The target is the CRISPR-associated endoribonuclease Cas2. The site is a largely hydrophobic stretch of strands, bordered by loops and a helical segment near the C-terminus.

Target sequence: MLFWVIYDISDDRLRLKVSEKCKDYGLKRLQKSAFFGDMSKNSAETLAVEVEKILSDEKNTEEDCVFLLPMCKSCISKKITIGRGFDEEQFMDKFYTFFR

Starting binder, an 84-residue helical miniprotein: PSPGVAREADRLLEQMYEAFERGDRKEMKRIMEKIYNLLGGNEADIHEALFNFTVRKLNEPGVSLRMIADFIIAFHEILAEVSQ

The predicted pose of the binder on its target:
């Protein structure tokens, strides 16, 4: 399944941690804060949990956000958002995933 | 799609993004109908056009990453409405 990972993280150290996680999951960097690649749904969910932990373990991250978006029409209704973004969560207490 | 069609789709996506920035969802839907018709309702071509547009926007100086992500979400919501 193809996914976008797009993030807006103010702290350089946290931004690096998130970027390294994206690389660990085999995603390719398209821009400074944008990755794209093929992951299973389970891998995408695990990545979302790890990124949430990175941000939630630190202070002053309430303005930060991470979008994990599937690239297909049927998947957009189950997006994963961390931080500021959409209010709805579909299978995690703090975020939701777009899948079909 | 041909290079001319791809350029037109990208131009329409830019207009849709501008409508998104001002909160004009009605205009976004009207533009989506144009994109859908231009690409013959081919979902692969529509997603490729969005991908190419998104890469271009990500390269623009001073771009809002949140705005781009929110646009992608809104795009797919509107595409679902138009394609029904």
């Amino acid at each position: 399944m193809l996914f976008w990972v797009i993030y807006d993280i103010s702290d350089d150290r946290l931004r690096l941690k998130v970027s390294e996680k994206c690389k660990d999951y085999g995603l390719k960097r398209l821009q400074k804060s944008a990755f794209f690649g093929d992951m299973s749904k389970n891998s995408a969910e695990t990545l979302a949990v790890e990124v949430e932990k990175i941000l939630s373990d630190e202070k002053n991250t309430e303005e930060d956000c991470v979008f994990l978006l599937p690239m297909c029409k049927s998947c957009i209704s189950k997006k994963i958002t961390i931080g500021r973004g959409f209010d709805e969560e579909q299978f995690m207490d703090k975020f939701y995933t777009f899948f079909r | 799609p041909s290079p001319g069609v791809a350029r037109e789709a990208d131009r329409l996506l830019e207009q849709m993004y501008e409508a998104f920035e001002r909160g004009d969802r009605k205009e976004m839907k009207r533009i989506m109908e144009k994109i859908y018709n231009l690409l013959g309702g081919n979902e692969a071509d529509i997603h490729e056009a969005l991908f190419n547009f998104t890469v271009r926007k990500l390269n623009e100086p001073g771009v809002s990453l949140r705005m781009i992500a929110d646009f992608i979400i809104a795009f797919h919501e509107i595409l679902a409405e138009v394609s029904q």

Binder helices 3 and 4 lie across target residues including Trp4, Phe36, Phe67, Leu69 and Met71. All structures and binding changes here are computer predictions, not measurements. Every mutation is in the binder, and each mutant is compared with the baseline, the best design so far.

## Mutant 1: position 76

Changing histidine 76 to phenylalanine, in helix 4, is predicted to weaken binding. The histidine rests against target Ile76, a plausible partner for a greasier ring. However, the mutant cannot be placed reliably on the target, so the cause is unclear. The starting design remains the baseline.

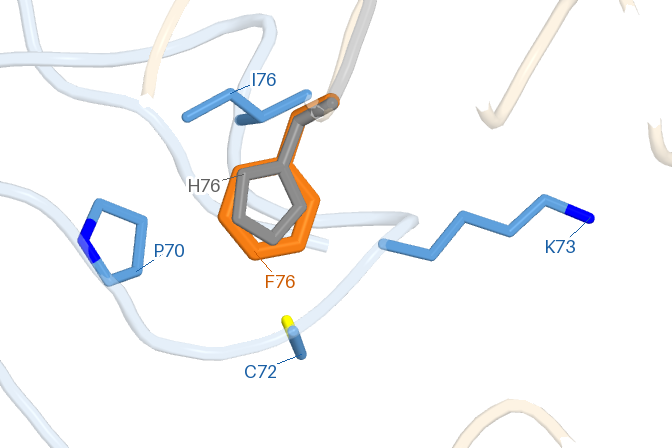
His76 to Phe, overlaid on the baseline pose near target Pro70, Cys72, Lys73 and Ile76, with the old side chain gray, the new one orange and target residues blue. Dashes in these pictures mark polar contacts in a single prediction; some don't hold up in repeat predictions, and the text doesn't count them.

## Mutant 2: position 51

With phenylalanine 51 to histidine, in helix 3, the design ranks worse and is set aside. The phenylalanine sits among target Trp4, Phe36 and Met71. The mutant's pose is uncertain, but a smaller, polar ring probably suits this oily patch poorly.

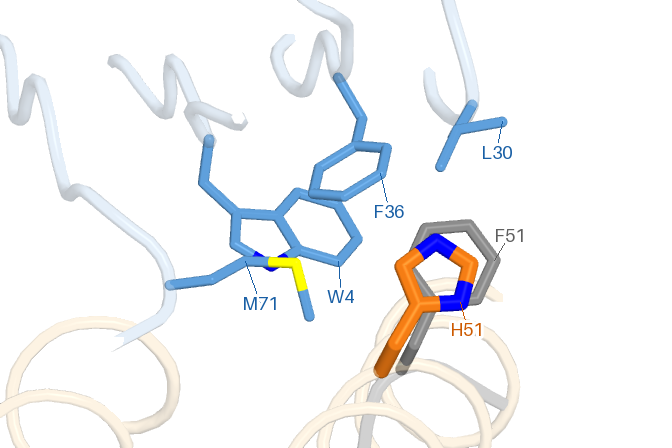
Phe51 to His, with target Trp4, Leu30, Phe36 and Met71.

## Mutant 3: positions 25 and 66

Arginine 25 to lysine, in helix 2, and arginine 66 to lysine, in helix 4, are together expected to reduce affinity. Arg25 has no lasting target contact, while Arg66 touches target Cys65. Both charges are preserved, yet no dependable pose emerges. Neither mutation is kept.

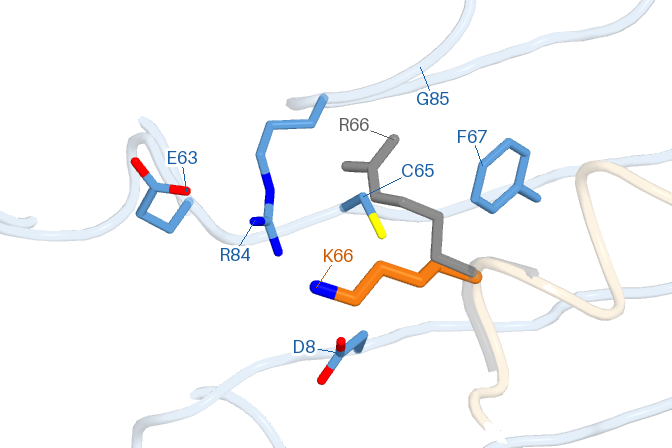
Arg66 to Lys, overlaid on the baseline pose near target Asp8, Cys65, Phe67 and Arg84.

## Mutant 4: positions 54 and 58

Combining threonine 54 to tryptophan with leucine 58 to tyrosine, both in helix 3, is predicted to weaken binding. Both original residues touch target Trp4, and Leu58 also reaches target Gln31 and Ala34. Two bulky rings may overfill this space, although the complex is too uncertain to tell. The baseline stands.

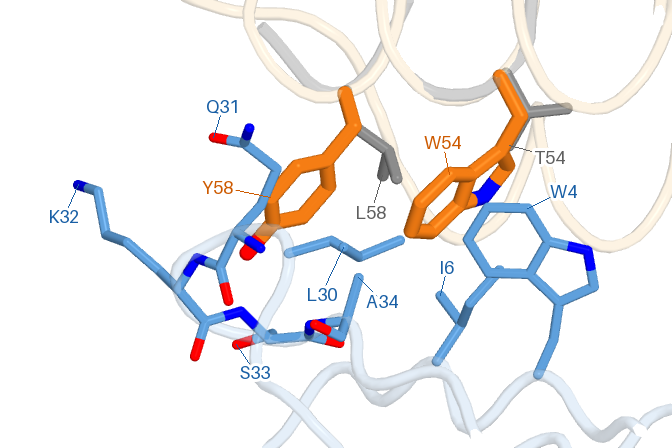
Thr54 to Trp and Leu58 to Tyr, overlaid on the baseline pose near target Trp4, Gln31 and Ala34.

## Mutant 5: position 51

Phenylalanine 51 to alanine ranks worse, gives no trustworthy pose and is dropped. A methyl group cannot span target Trp4, Phe36 and Met71. Together with the histidine result, this suggests that the position needs both size and hydrophobicity.

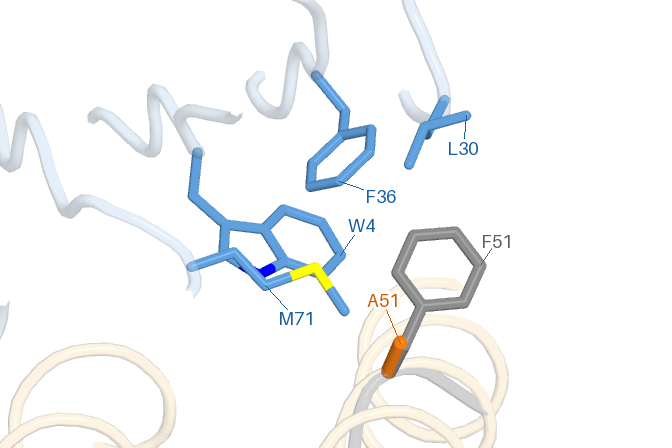
Phe51 to Ala, overlaid on the baseline pose near target Trp4, Leu30, Phe36 and Met71.

## Mutant 6: position 66

On its own, arginine 66 to lysine is expected to reduce affinity, so it could account for mutant 3. Again the binder's placement is unreliable. Arginine's flat, branched tip may matter beyond its charge, though its contact with target Cys65 does not explain why. Arg66 stays.

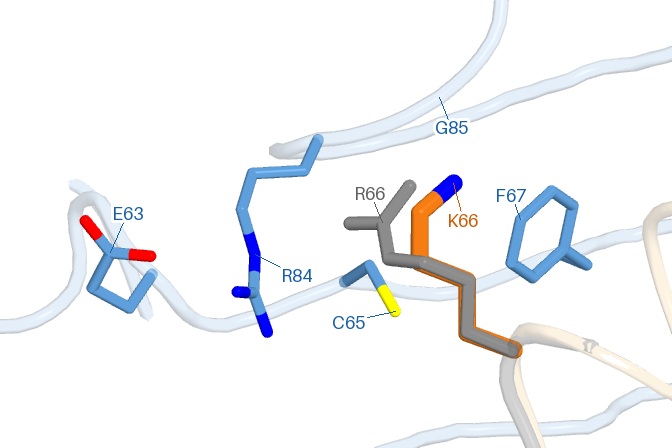
Arg66 to Lys, overlaid on the baseline pose near target Glu63, Cys65, Phe67 and Arg84.

## Mutant 7: positions 22, 65 and 83

This mutant carries arginine 22 to lysine in helix 1, plus leucine 65 to methionine and serine 83 to glutamate in helix 4. It is predicted to bind far more tightly and becomes the baseline.

Position 22 stays off the interface. Leu65 only grazes the target, whereas flexible Met65 settles against target Ile6, Gln31 and Ser33. Glu83 replaces serine's hydrogen bond to target Lys73 with a salt bridge, while binder Glu43 loses its own bridge to that lysine. The pose shifts, and binder Ala69 gains target Ile6. No single mutation can be credited.

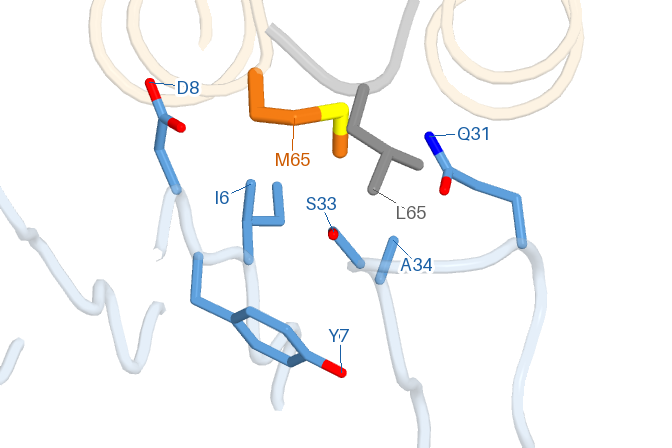
Leu65 to Met, with target Ile6, Gln31 and Ser33.

## Mutant 8: position 70

Aspartate 70 to leucine, in helix 4, is expected to enhance affinity. The aspartate hardly reaches target Phe67. After another shift in pose, the leucine contacts target Phe67, Phe91 and Met92. Replacing a charge with hydrocarbon probably suits these nonpolar neighbors. Leu70 joins the baseline.

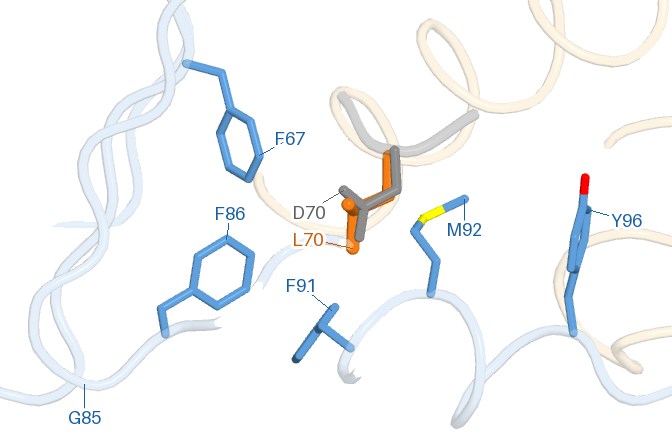
Asp70 to Leu, with target Phe67, Phe86, Phe91 and Met92.

## Mutant 9: position 54

The design ranks better with threonine 54 to isoleucine, which is carried forward. Both residues touch target Trp4 and have a similar branched shape, but isoleucine offers the ring more hydrocarbon and no hydroxyl, a likely advantage. Binder Leu58 also gains target Leu30, and binder Leu70 gains target Phe86.

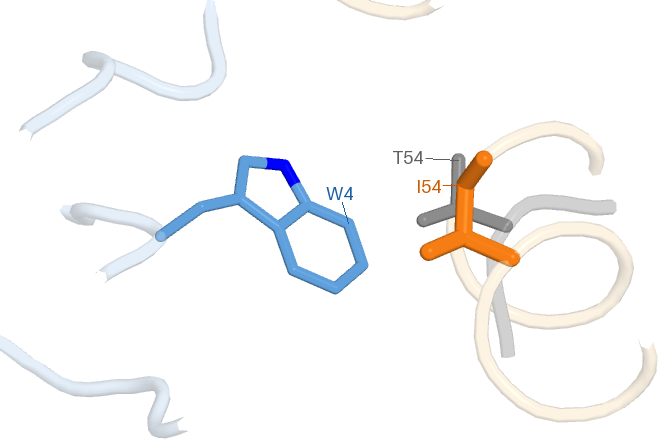
Thr54 to Ile, with target Trp4.

## Mutant 10: positions 76 and 77

Histidine 76 to phenylalanine and glutamate 77 to tyrosine, neighbors in helix 4, are predicted to strengthen binding, and both enter the baseline.

Phe76 gives up histidine's hydrogen bond to the target Met71 backbone but lies along target Met71, Cys72, Lys73 and Ile76. Position 77 leaves target Tyr96: the new ring meets target Ile76, Phe91 and Met92, and it hydrogen bonds to target Lys79 and Glu88. Binder Arg66 trades its salt bridge with target Asp8 for contact with target Arg84, despite their like charges. Since Phe76 ranks worse in mutant 1, its value may depend on Tyr77 or the intervening mutations.

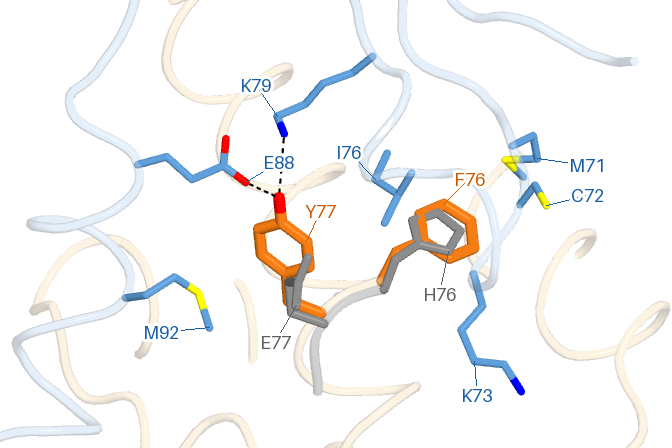
His76 to Phe and Glu77 to Tyr, with target Met71, Lys73, Ile76, Lys79, Glu88 and Met92.

## Mutant 11: position 79

Leucine 79 to lysine, in helix 4, is predicted to bind much more weakly. The leucine leans on target Lys73, whereas the new lysine holds no stable contact. Lost packing and repulsion between positive charges are both plausible causes. Leu79 is retained.

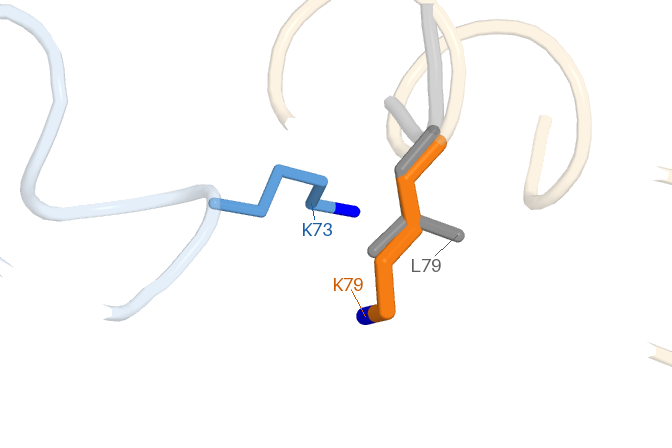
Leu79 to Lys, with target Lys73.

## Mutant 12: position 65

Methionine 65 to proline ranks worse and is discarded. Proline keeps the contact with target Ser33 but loses target Ile6. Its short ring probably lacks the necessary reach, and its rigid backbone may also disturb helix 4.

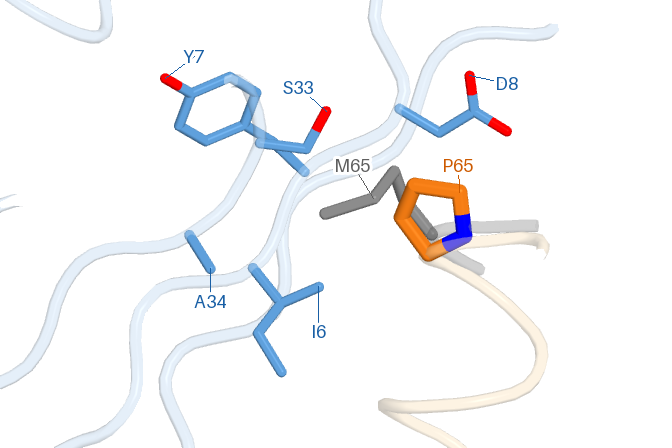
Met65 to Pro, with target Ile6, Ser33 and Ala34.

## Mutant 13: position 58

Leucine 58 to phenylalanine is expected to reduce affinity. The ring keeps target Gln31 and Ala34, loses Leu30 and adds Trp4 and Ile6. Farther away, binder Ala74 and Tyr77 both lose target Phe91. Extra bulk may therefore gain local contacts at the expense of the overall fit. The baseline keeps leucine.

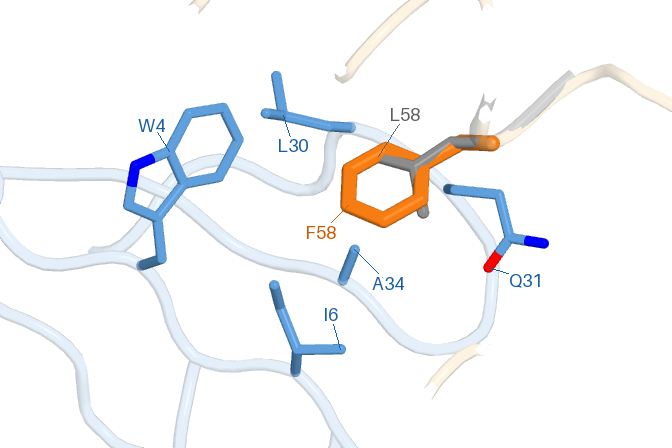
Leu58 to Phe, with target Trp4, Ile6, Leu30, Gln31 and Ala34.

## Mutant 14: positions 26, 66 and 69

Lysine 26 to proline in helix 2, with arginine 66 to alanine and alanine 69 to arginine in helix 4, ranks far worse. None is kept, and no credible pose is found.

In the baseline, Lys26 touches target Phe99, Arg66 hydrogen bonds to the backbone of target Arg84 and Gly85, and Ala69 fits against target Ile6 and Phe67. Proline could distort its helix, alanine cannot make those side-chain bonds, and arginine could crowd a hydrophobic spot. Their effects cannot be separated.

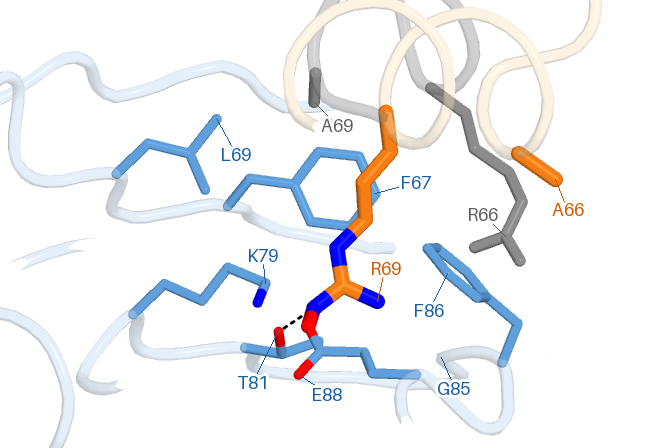
Arg66 to Ala and Ala69 to Arg, with target Phe67, Leu69, Gly85 and Phe86.

## Mutant 15: position 77

Tyrosine 77 to phenylalanine is predicted to weaken binding. The ring still touches target Ile76 and Met92, and exchanges Phe91 for Tyr96, but the hydrogen bonds to target Lys79 and Glu88 disappear. Binder Arg66 also turns back toward target Asp8. Only a hydroxyl is removed, so that group appears valuable. Tyr77 stays.

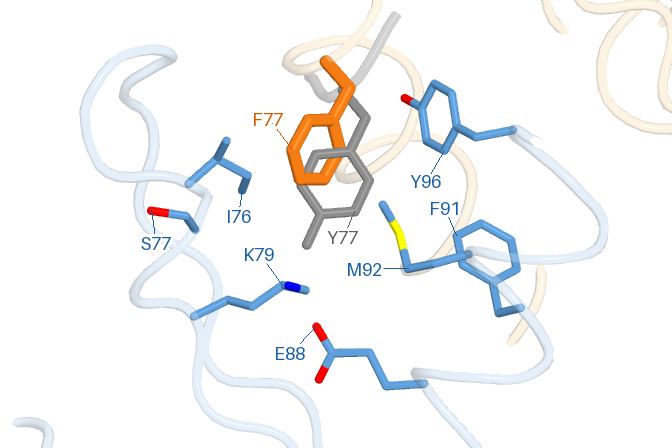
Tyr77 to Phe, with target Ile76, Lys79, Glu88, Met92 and Tyr96.

## Mutant 16: positions 25, 77 and 79

Together, arginine 25 to lysine, tyrosine 77 to phenylalanine and leucine 79 to isoleucine are predicted to bind more weakly. Lys25 extends arginine's contact with target Phe95 to Tyr96 and Phe99, adding a hydrogen bond to the Phe95 backbone. Ile79 still touches target Lys73. Phe77 again lacks tyrosine's hydrogen bonds, which could be explanation enough. The baseline is unchanged.

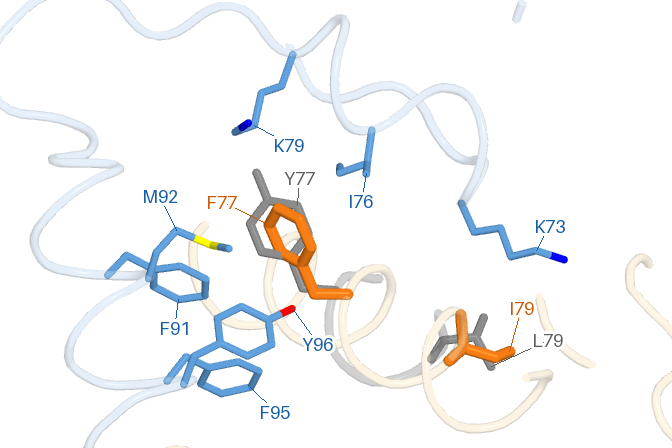
Tyr77 to Phe and Leu79 to Ile, with target Lys73, Lys79, Phe91 and Met92.

## Mutant 17: positions 47 and 54

Histidine 47 to glutamate and isoleucine 54 to threonine, both in helix 3, rank worse and are not adopted. Position 47 leaves target Met71 for Cys72 and a hydrogen bond to the target Lys73 backbone. Thr54 still touches target Trp4, but reverses the favorable change of mutant 9, so glutamate's own effect is unresolved.

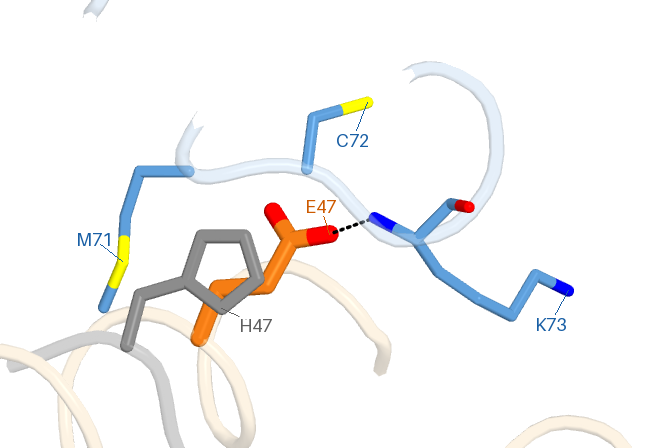
His47 to Glu, with target Met71, Cys72 and Lys73.

## Mutant 18: positions 25, 70 and 76

Arginine 25 to lysine, leucine 70 to glutamine and phenylalanine 76 to valine are expected to reduce affinity sharply. Lys25 keeps target Phe95 and adds Phe99. Polar Gln70 exchanges target Phe67 for Phe91, and the smaller Val76 loses target Met71 and Cys72. Binder Leu50, Ala69 and Ile73 also shed contacts. Poorer hydrophobic packing is a likely cause, though no mutation is isolated. All are discarded.

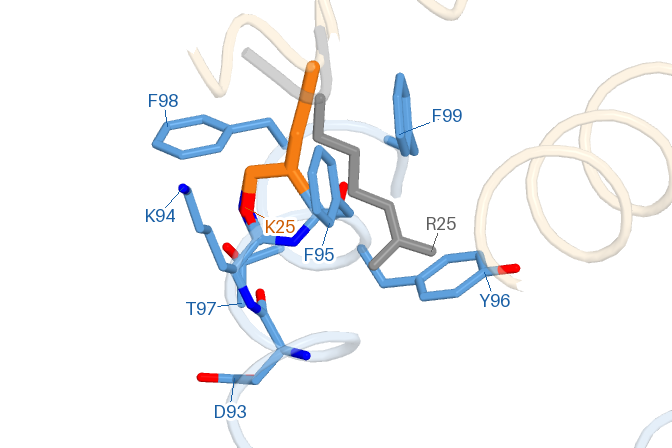
Arg25 to Lys, with target Phe95, Tyr96 and Phe99.

## The resulting design

Mutant 10 is the best overall. It ranks far better than the start and has a confidently predicted interface. It carries Lys22, Ile54, Met65, Leu70, Phe76, Tyr77 and Glu83.

Final sequence: PSPGVAREADRLLEQMYEAFEKGDRKEMKRIMEKIYNLLGGNEADIHEALFNFIVRKLNEPGVSMRMIALFIIAFFYILAEVEQ

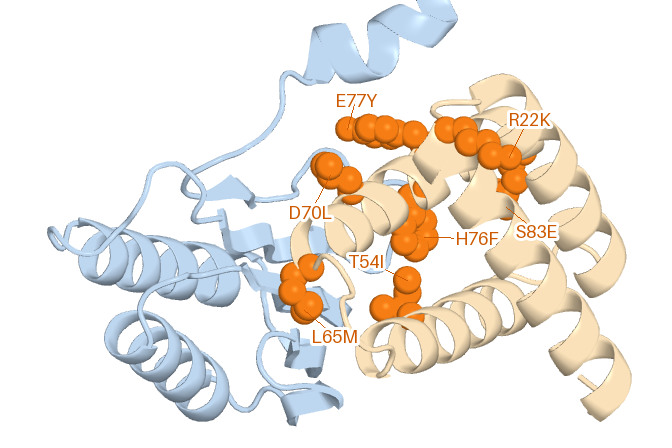
The final complex, with the target pale blue, the binder pale orange and side chains that differ from the start as orange spheres.

## What this target wants

The predictions favor a hydrophobic center fitted for size. On binder helix 3, that means phenylalanine at 51 and isoleucine at 54 against target Trp4, with leucine at 58. On helix 4, it means leucine at 70 against target Phe67 and Phe86. Met65, Ala69 and Phe76 complete this surface, though the evidence for each is less direct.

At the edges, the predictions favor particular polar groups: binder Tyr77 bonding to target Lys79 and Glu88, and arginine at binder position 66. Binder Leu79 and Glu83 meet target Lys73, although the glutamate is never tested alone.

They disfavor small or polar residues at binder position 51, aromatic bulk at 58, proline at 65, aspartate at 70, loss of the hydroxyl at 77, and a positive charge at 79.